# Nanobody swaps against a ParB/Sulfiredoxin domain-containing protein

An asparagine on a helix was the landmark of this site on the target, a ParB/Sulfiredoxin domain-containing protein. It offered hydrogen bonds amid leucine and isoleucine side chains, while the N-terminal strand formed another part of the site. All structures and outcomes here were predicted by a model, and none was measured.

Target sequence: MATETISVQWKDEPEEHDYPAAADYLELLAGPKIVRAVVDDLRAAPLSYKKAKDILRAARLELLPPENAHVRRDLIKINNGKSLSPILLVRGDFRTGTPLVIADGYHRVCAIHWADENIAIPAKIAALP

Starting nanobody: QVQLVESGGALVQPGGSLRLSCAASGFTFSNADMRWYRQAPGKEREWVAGIFPGIGFASYEDSVKGRFTISRDDARNTVYLQMNSLKPEDTAVYYCAAIEGIDSVRNINKEYWGQGTQVTVSS

Predicted structure:
């Protein structure tokens, strides 16, 4: 209530197809047994809330521009008041320098950042295996 | 005492153009997400276009894309909808809306609505 912000609406849970999508990405990083365990942990994780700018910095990922087709689609949803899905994250490791992994939702993070970098994004976070 | 007052609705022939205006007061317009909606008789209200504050990212429902243009003038606290190549299916009451995000974690916003302006496209 301290400042006026752009309204963003969130679904209560990721969609079921988001978990296979995250698995497909994570299989580039780990073998199938490890990926299955991480995805199971993501399904069970509670929502936590993190700012778009902090997610990008922890993941060491650049902010994609509004002209990116996927970022643009998410911006349109915000403009229309449509709900966005929570994102799926795998925690990094500060001791080893392993960055945060955005297993699903990178374009949503970028869209939120363009809308208002201080908006908290609901995320399910699994521990690094 | 938020007010949104639409104007510019009229009867127009197919292929014609109209410019709708929405004059706003009672809130910080330059921070507000501004949108146009429309509602035809017996139908649900549908989103037509929206424009962010600041950088002014604008987007449109597919059926009006390329024909309608939303714009804002923060100095005048006014949002516009330029409607070109009008078709009978564009006939509706057009509503201006201002949306303020209060708490995204709880999906809480404030919505302010105008009273609407009638657009009729008929030969």
């Amino acid at each position: 209530m301290a400042t006026e912000t752009i309204s963003v609406q969130w679904k209560d849970e990721p969609e079921e197809h988001d978990y296979p999508a995250a698995a497909d990405y994570l299989e580039l990083l780990a073998g199938p047994k490890i990926v299955r365990a991480v995805v199971d942990d993501l399904r069970a994780a509670p929502l936590s809330y993190k700012k778009a700018k902090d997610i990008l910095r922890a993941a060491r990922l650049e902010l994609l521009p509004p002209e990116n087709a996927h970022v643009r689609r998410d911006l349109i949803k915000i403009n229309n008041g449509k709900s966005l899905s929570p994102i799926l994250l795998v925690r990094g490791d500060f001791r080893t320098g392993t960055p945060l992994v955005i297993a699903d939702g990178y374009h949503r993070v970028c869209a939120i950042h363009w809308a208002d970098e201080n908006i908290a994004i609901p995320a399910k976070i699994a521990a690094l295996p | 005492q938020v007010q949104l007052v639409e104007s510019g609705g009229a009867l127009v022939q197919p292929g014609g153009s109209l410019r709708l205006s929405c004059a706003a007061s009672g809130f910080t317009f330059s921070n507000a997400d501004m949108r146009w909606y429309r509602q035809a008789p017996g139908k649900e209200r549908e989103w037509v276009a929206g424009i962010f504050p600041g950088i002014g990212f604008a987007s449109y429902e597919d059926s009006v894309k390329g024909r309608f243009t939303i714009s804002r003038d923060d100095a005048r606290n006014t949002v516009y909808l330029q409607m070109n190549s009008l078709k009978p299916e564009d006939t509706a009451v057009y509503y201006c809306a201002a949306i303020e995000g209060i708490d995204s974690v709880r999906n809480i916003n404030k919505e302010y609505w105008g009273q609407g302006t009638q657009v009729t496209v008929s030969s």

At the start, binder R35, W47, G50 and S59 hydrogen-bonded to that asparagine, target N79, and CDR3 reached target T5, S7, Q9 and W10.

## S104→F

S104→F in CDR3 ranked far lower than the start. The serine had grazed target V8, W10 and I119, and the mutant could not be placed reliably. A rigid aromatic ring may have been hard to accommodate there.

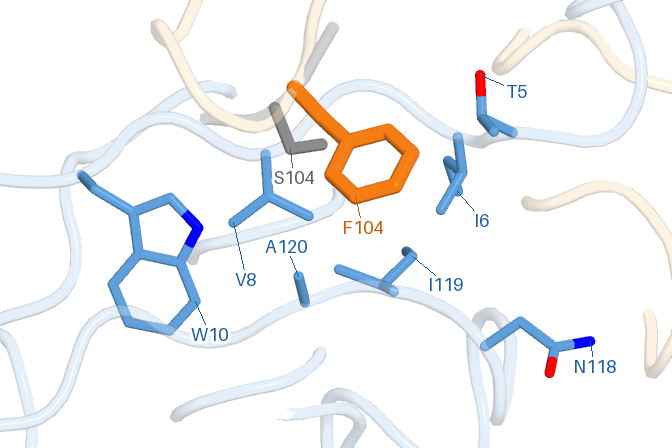
S104→F near target V8, W10 and I119, with the old side chain gray, the new one orange and target residues blue. Only one of the repeated predictions is pictured each time, with dashes for its possible hydrogen bonds; the description keeps to bonds found in a majority of the models.

## P53→W

The predicted effect of P53→W in CDR2 was strongly negative. Proline had rested against target I6, whereas tryptophan gave no dependable pose. Added bulk or the loss of proline's backbone restraint could have been responsible.

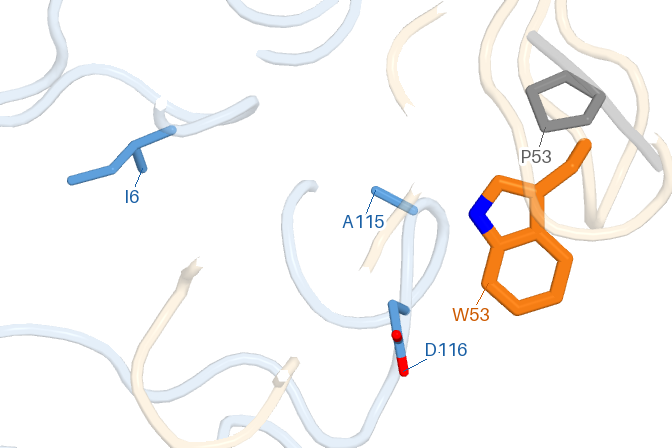
P53→W beside target I6, A115 and D116.

## I51→T

With I51→T in CDR2, the modelled interaction got much weaker. Isoleucine had only brushed target N79, so contacts did not explain the mutant's uncertain placement. The hydrophobic side chain may have supported the loop from within.

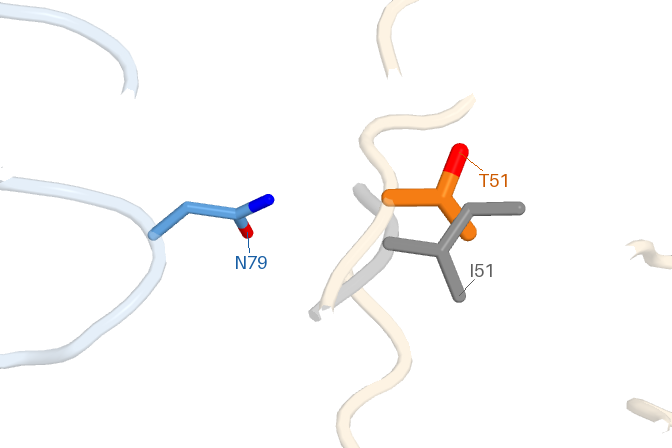
I51→T near target N79.

## G54→K/G101→I/N109→A

G54→K/G101→I/N109→A ranked higher and became the best design so far. In CDR3, a backbone hydrogen bond with target T5 passed from position 101 to 109. A109 gave up the asparagine's bond to target S7 but lay against T5 and S7, while I101 made only glancing contact. Position 54 in CDR2 had no lasting contact before or after.

The pose shifted: binder S104 gained a hydrogen bond to target D116, and binder N107 met target I6 as binder F52 and P53 left it. CDR3 may have paired better with the target strand, but no single swap could be credited.

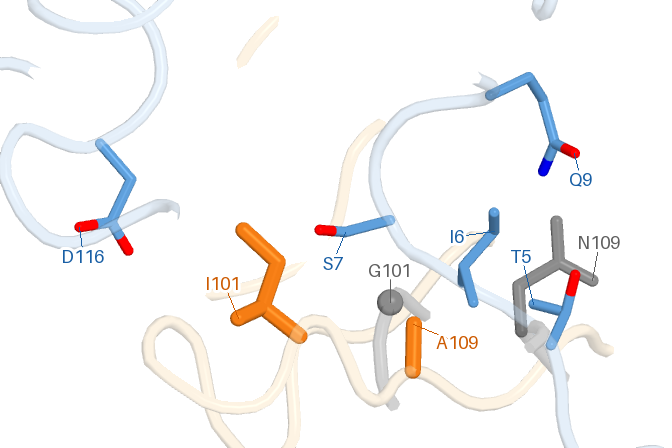
N109→A and G101→I with target T5, I6, S7 and D116.

## I51→L/S59→D/E111→R

I51→L/S59→D/E111→R was far inferior by the score and was dropped. L51 remained at the fringe of target N79. In CDR2, D59 traded serine's hydrogen bond to N79 for a salt bridge with target R72, and binder W47 also lost hold of N79. In CDR3, R111 kept the backbone pairing with target T3 and added a bond to T5. The losses around N79 plausibly outweighed these gains.

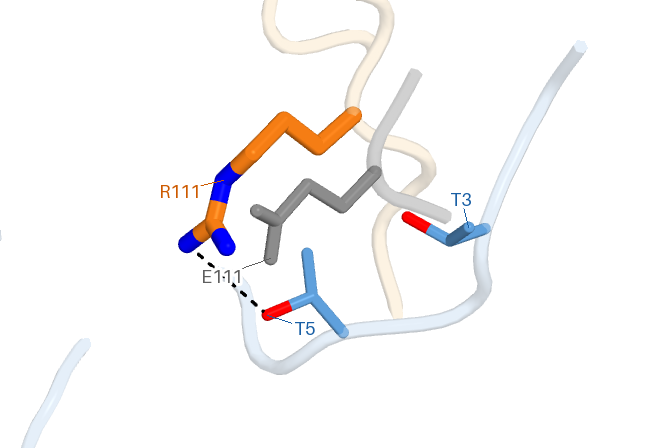
E111→R beside target T3 and T5.

## R35→H

R35→H in CDR1 was predicted to weaken binding greatly. Arginine had hydrogen-bonded to the backbone of target I78 and N79, and no trustworthy pose emerged with histidine. The shorter side chain probably could not reach those carbonyls.

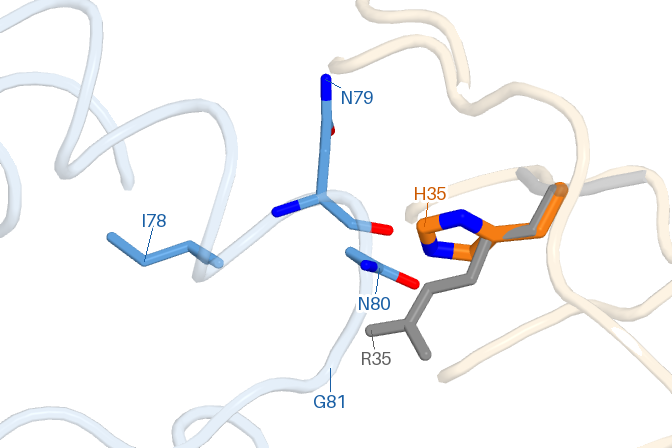
R35→H, laid onto the earlier design's pose, near target I78, N79, N80 and G81.

## S59→N/N107→V/I108→L

The mutant S59→N/N107→V/I108→L ranked far lower. N59 still bonded to target N79, although binder G50 no longer did. In CDR3, V107 kept contact with target I6 and paired with the S7 backbone, but lacked the amide that had bonded to S7 and V8. L108 left target E4 and only skimmed T5. Lost hydrogen bonds were a likely cause, though the swaps were not separated.

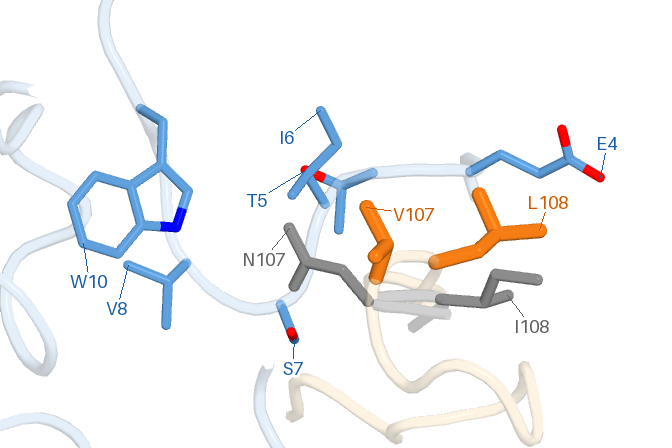
N107→V and I108→L along target E4, T5, I6, S7 and V8.

## S59→I

S59→I had a negative predicted effect. Isoleucine lay against target L75, I76 and N79 but could not replace serine's hydrogen bond to N79. Binder W47 and G50 lost their bonds to that residue too, while binder R35 and Y37 formed new ones. Extra hydrophobic contact apparently did not repay this rearrangement.

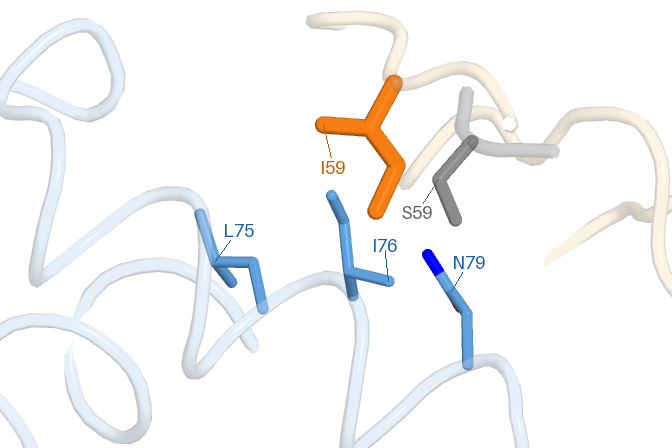
S59→I beside target L75, I76 and N79.

## N107→H

The modelled interaction became far weaker with N107→H. Asparagine had touched target I6 and bonded to S7 and V8, whereas histidine merely grazed target E4. The pose shifted, and binder S104 lost target D116 and N118. The ring seemed unable to reproduce the amide's bonding geometry.

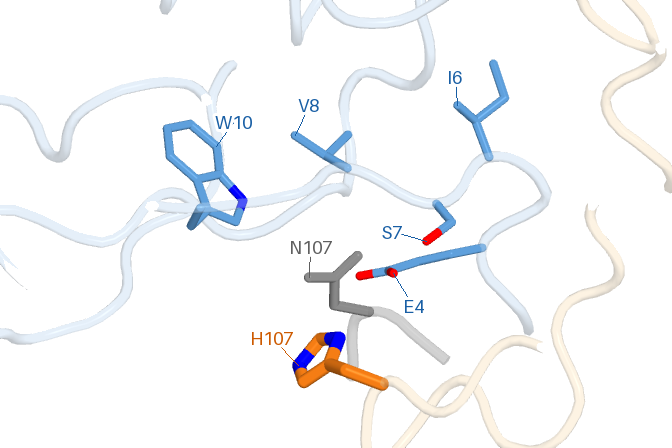
N107→H with target E4, I6, S7 and V8.

## I101→L

I101→L was inferior by the score. Isoleucine had scarcely reached target S7 and D116, while leucine settled against target E4, T5 and S7. However, the pose moved, separating binder F57 from target R72 and I76 and breaking the bond from binder R35 to target I78. Contact with the strand may have come at the helix's expense.

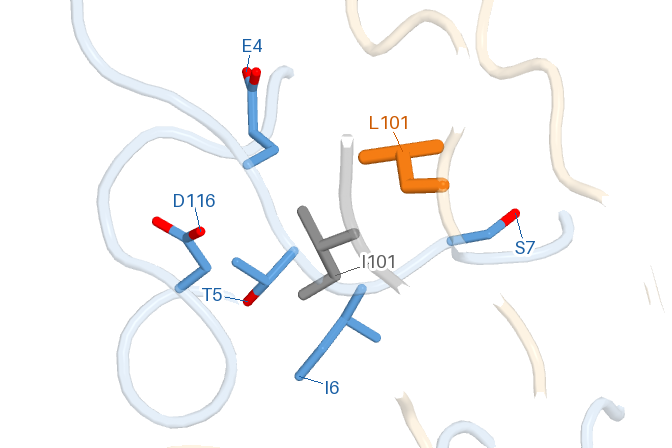
I101→L near target E4, T5, S7 and D116.

## S104→R/N107→G/A109→S

For S104→R/N107→G/A109→S, the predicted effect was strongly negative. R104 formed a salt bridge with target D116 where serine had made a hydrogen bond, and S109 added a bond to target S7. G107 paired with the S7 backbone but lost target I6 and V8. Removing the asparagine side chain may have dominated, though this mutant did not isolate it.

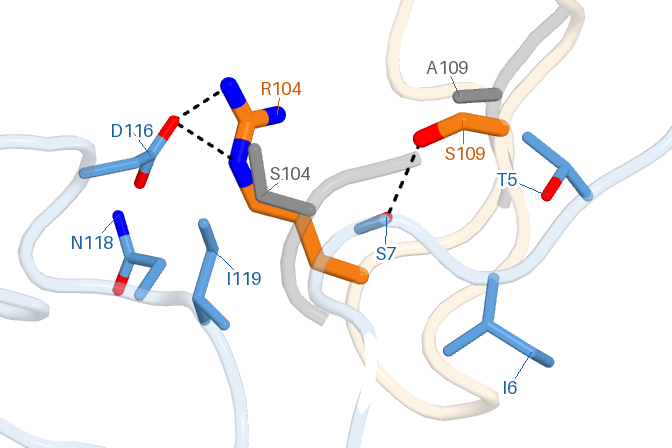
A109→S and S104→R with target T5, S7, D116 and N118.

## F52→L

F52→L in CDR2 was predicted to strengthen binding and joined the best design so far. Phenylalanine had leaned on target L75, I78 and N79. Leucine contacted target N79 and A115, and the backbone of binder F57 gained a hydrogen bond to N79. The smaller hydrophobic side chain may have let CDR2 sit more comfortably against the helix.

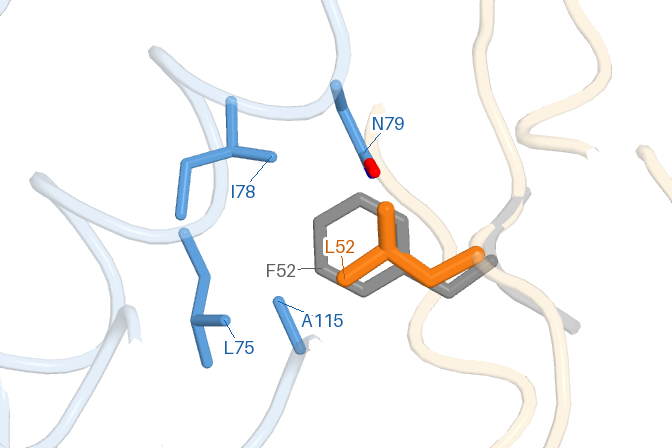
F52→L among target L75, I78, N79 and A115.

## D33→L

D33→L in CDR1 was superior by the score and was carried forward. Aspartate had made only faint contact with target I78 and N79, whereas leucine nestled against I78. A nonpolar group probably suited that isoleucine better than a carboxylate, which is costly to strip of water. Binder K65 also no longer lay near the like charge of target R72.

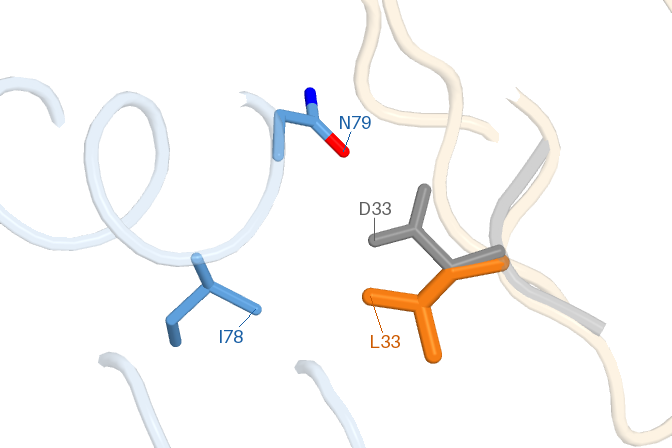
D33→L beside target I78 and N79.

## R35→T/N107→F/A109→K

R35→T/N107→F/A109→K ranked far lower than the best design so far. T35 lost arginine's bonds to the backbone of target I78 and N79. CDR3 slid along the target, with F107 pairing with target Q9, and K109 with target S7 instead of T5. Although F107 gained hydrophobic contact with target W10, I112 and I119, disturbing both the helix and strand contacts probably cost more.

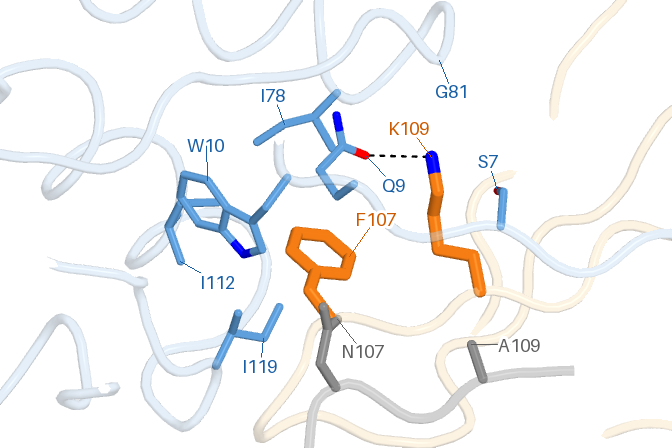
N107→F and A109→K near target S7, Q9, W10, I112 and I119.

## N107→M

N107→M made the modelled interaction weaker and was not kept. Methionine touched target I6, W10 and Y49 and paired with the S7 backbone, but lacked asparagine's side-chain hydrogen bonds. Binder L33 also moved from target I78 to N79. Nonpolar surface appeared to be a poor substitute for the amide.

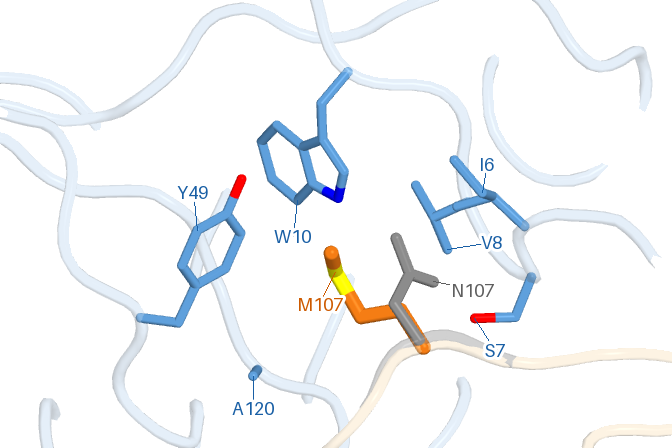
N107→M with target I6, S7, V8, W10 and Y49.

## D33→L/F52→L/G54→K/G101→I/N109→A

The best design overall carried these swaps. It ranked far higher than the start, and its interface was predicted with confidence.

Final nanobody: QVQLVESGGALVQPGGSLRLSCAASGFTFSNALMRWYRQAPGKEREWVAGILPKIGFASYEDSVKGRFTISRDDARNTVYLQMNSLKPEDTAVYYCAAIEIIDSVRNIAKEYWGQGTQVTVSS

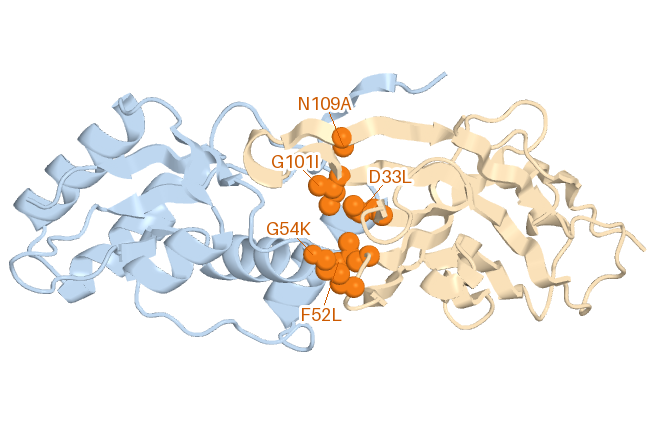
The final complex, with the target pale blue, the binder pale orange and side chains that differ from the start as orange spheres.

## What this target wants

At the helix, the predictions favored hydrogen bonds around target N79, made by the long side chain of binder R35, the small hydroxyl of S59, framework W47 and the backbones of G50 and F57. Leucines at binder positions 33 and 52 supplied moderate hydrophobic bulk against target I78 and A115, while the ring of binder F57 covered target R72, L75 and I76.

Along the strand, they favored backbone pairing of binder A109 and E111 with target T3 and T5. Nearby, the amide of binder N107 held target S7 and V8, and the small, polar binder S104 bonded to target D116. Every mutant that replaced N107 ranked lower.

The predictions argued against shortening binder R35, placing large aromatics at 53 or 104, and using threonine at 51, isoleucine at 59 or leucine at 101. Mutants that gained salt bridges or hydrophobic contact still ranked lower when they gave up the hydrogen bonds around target N79 or V8.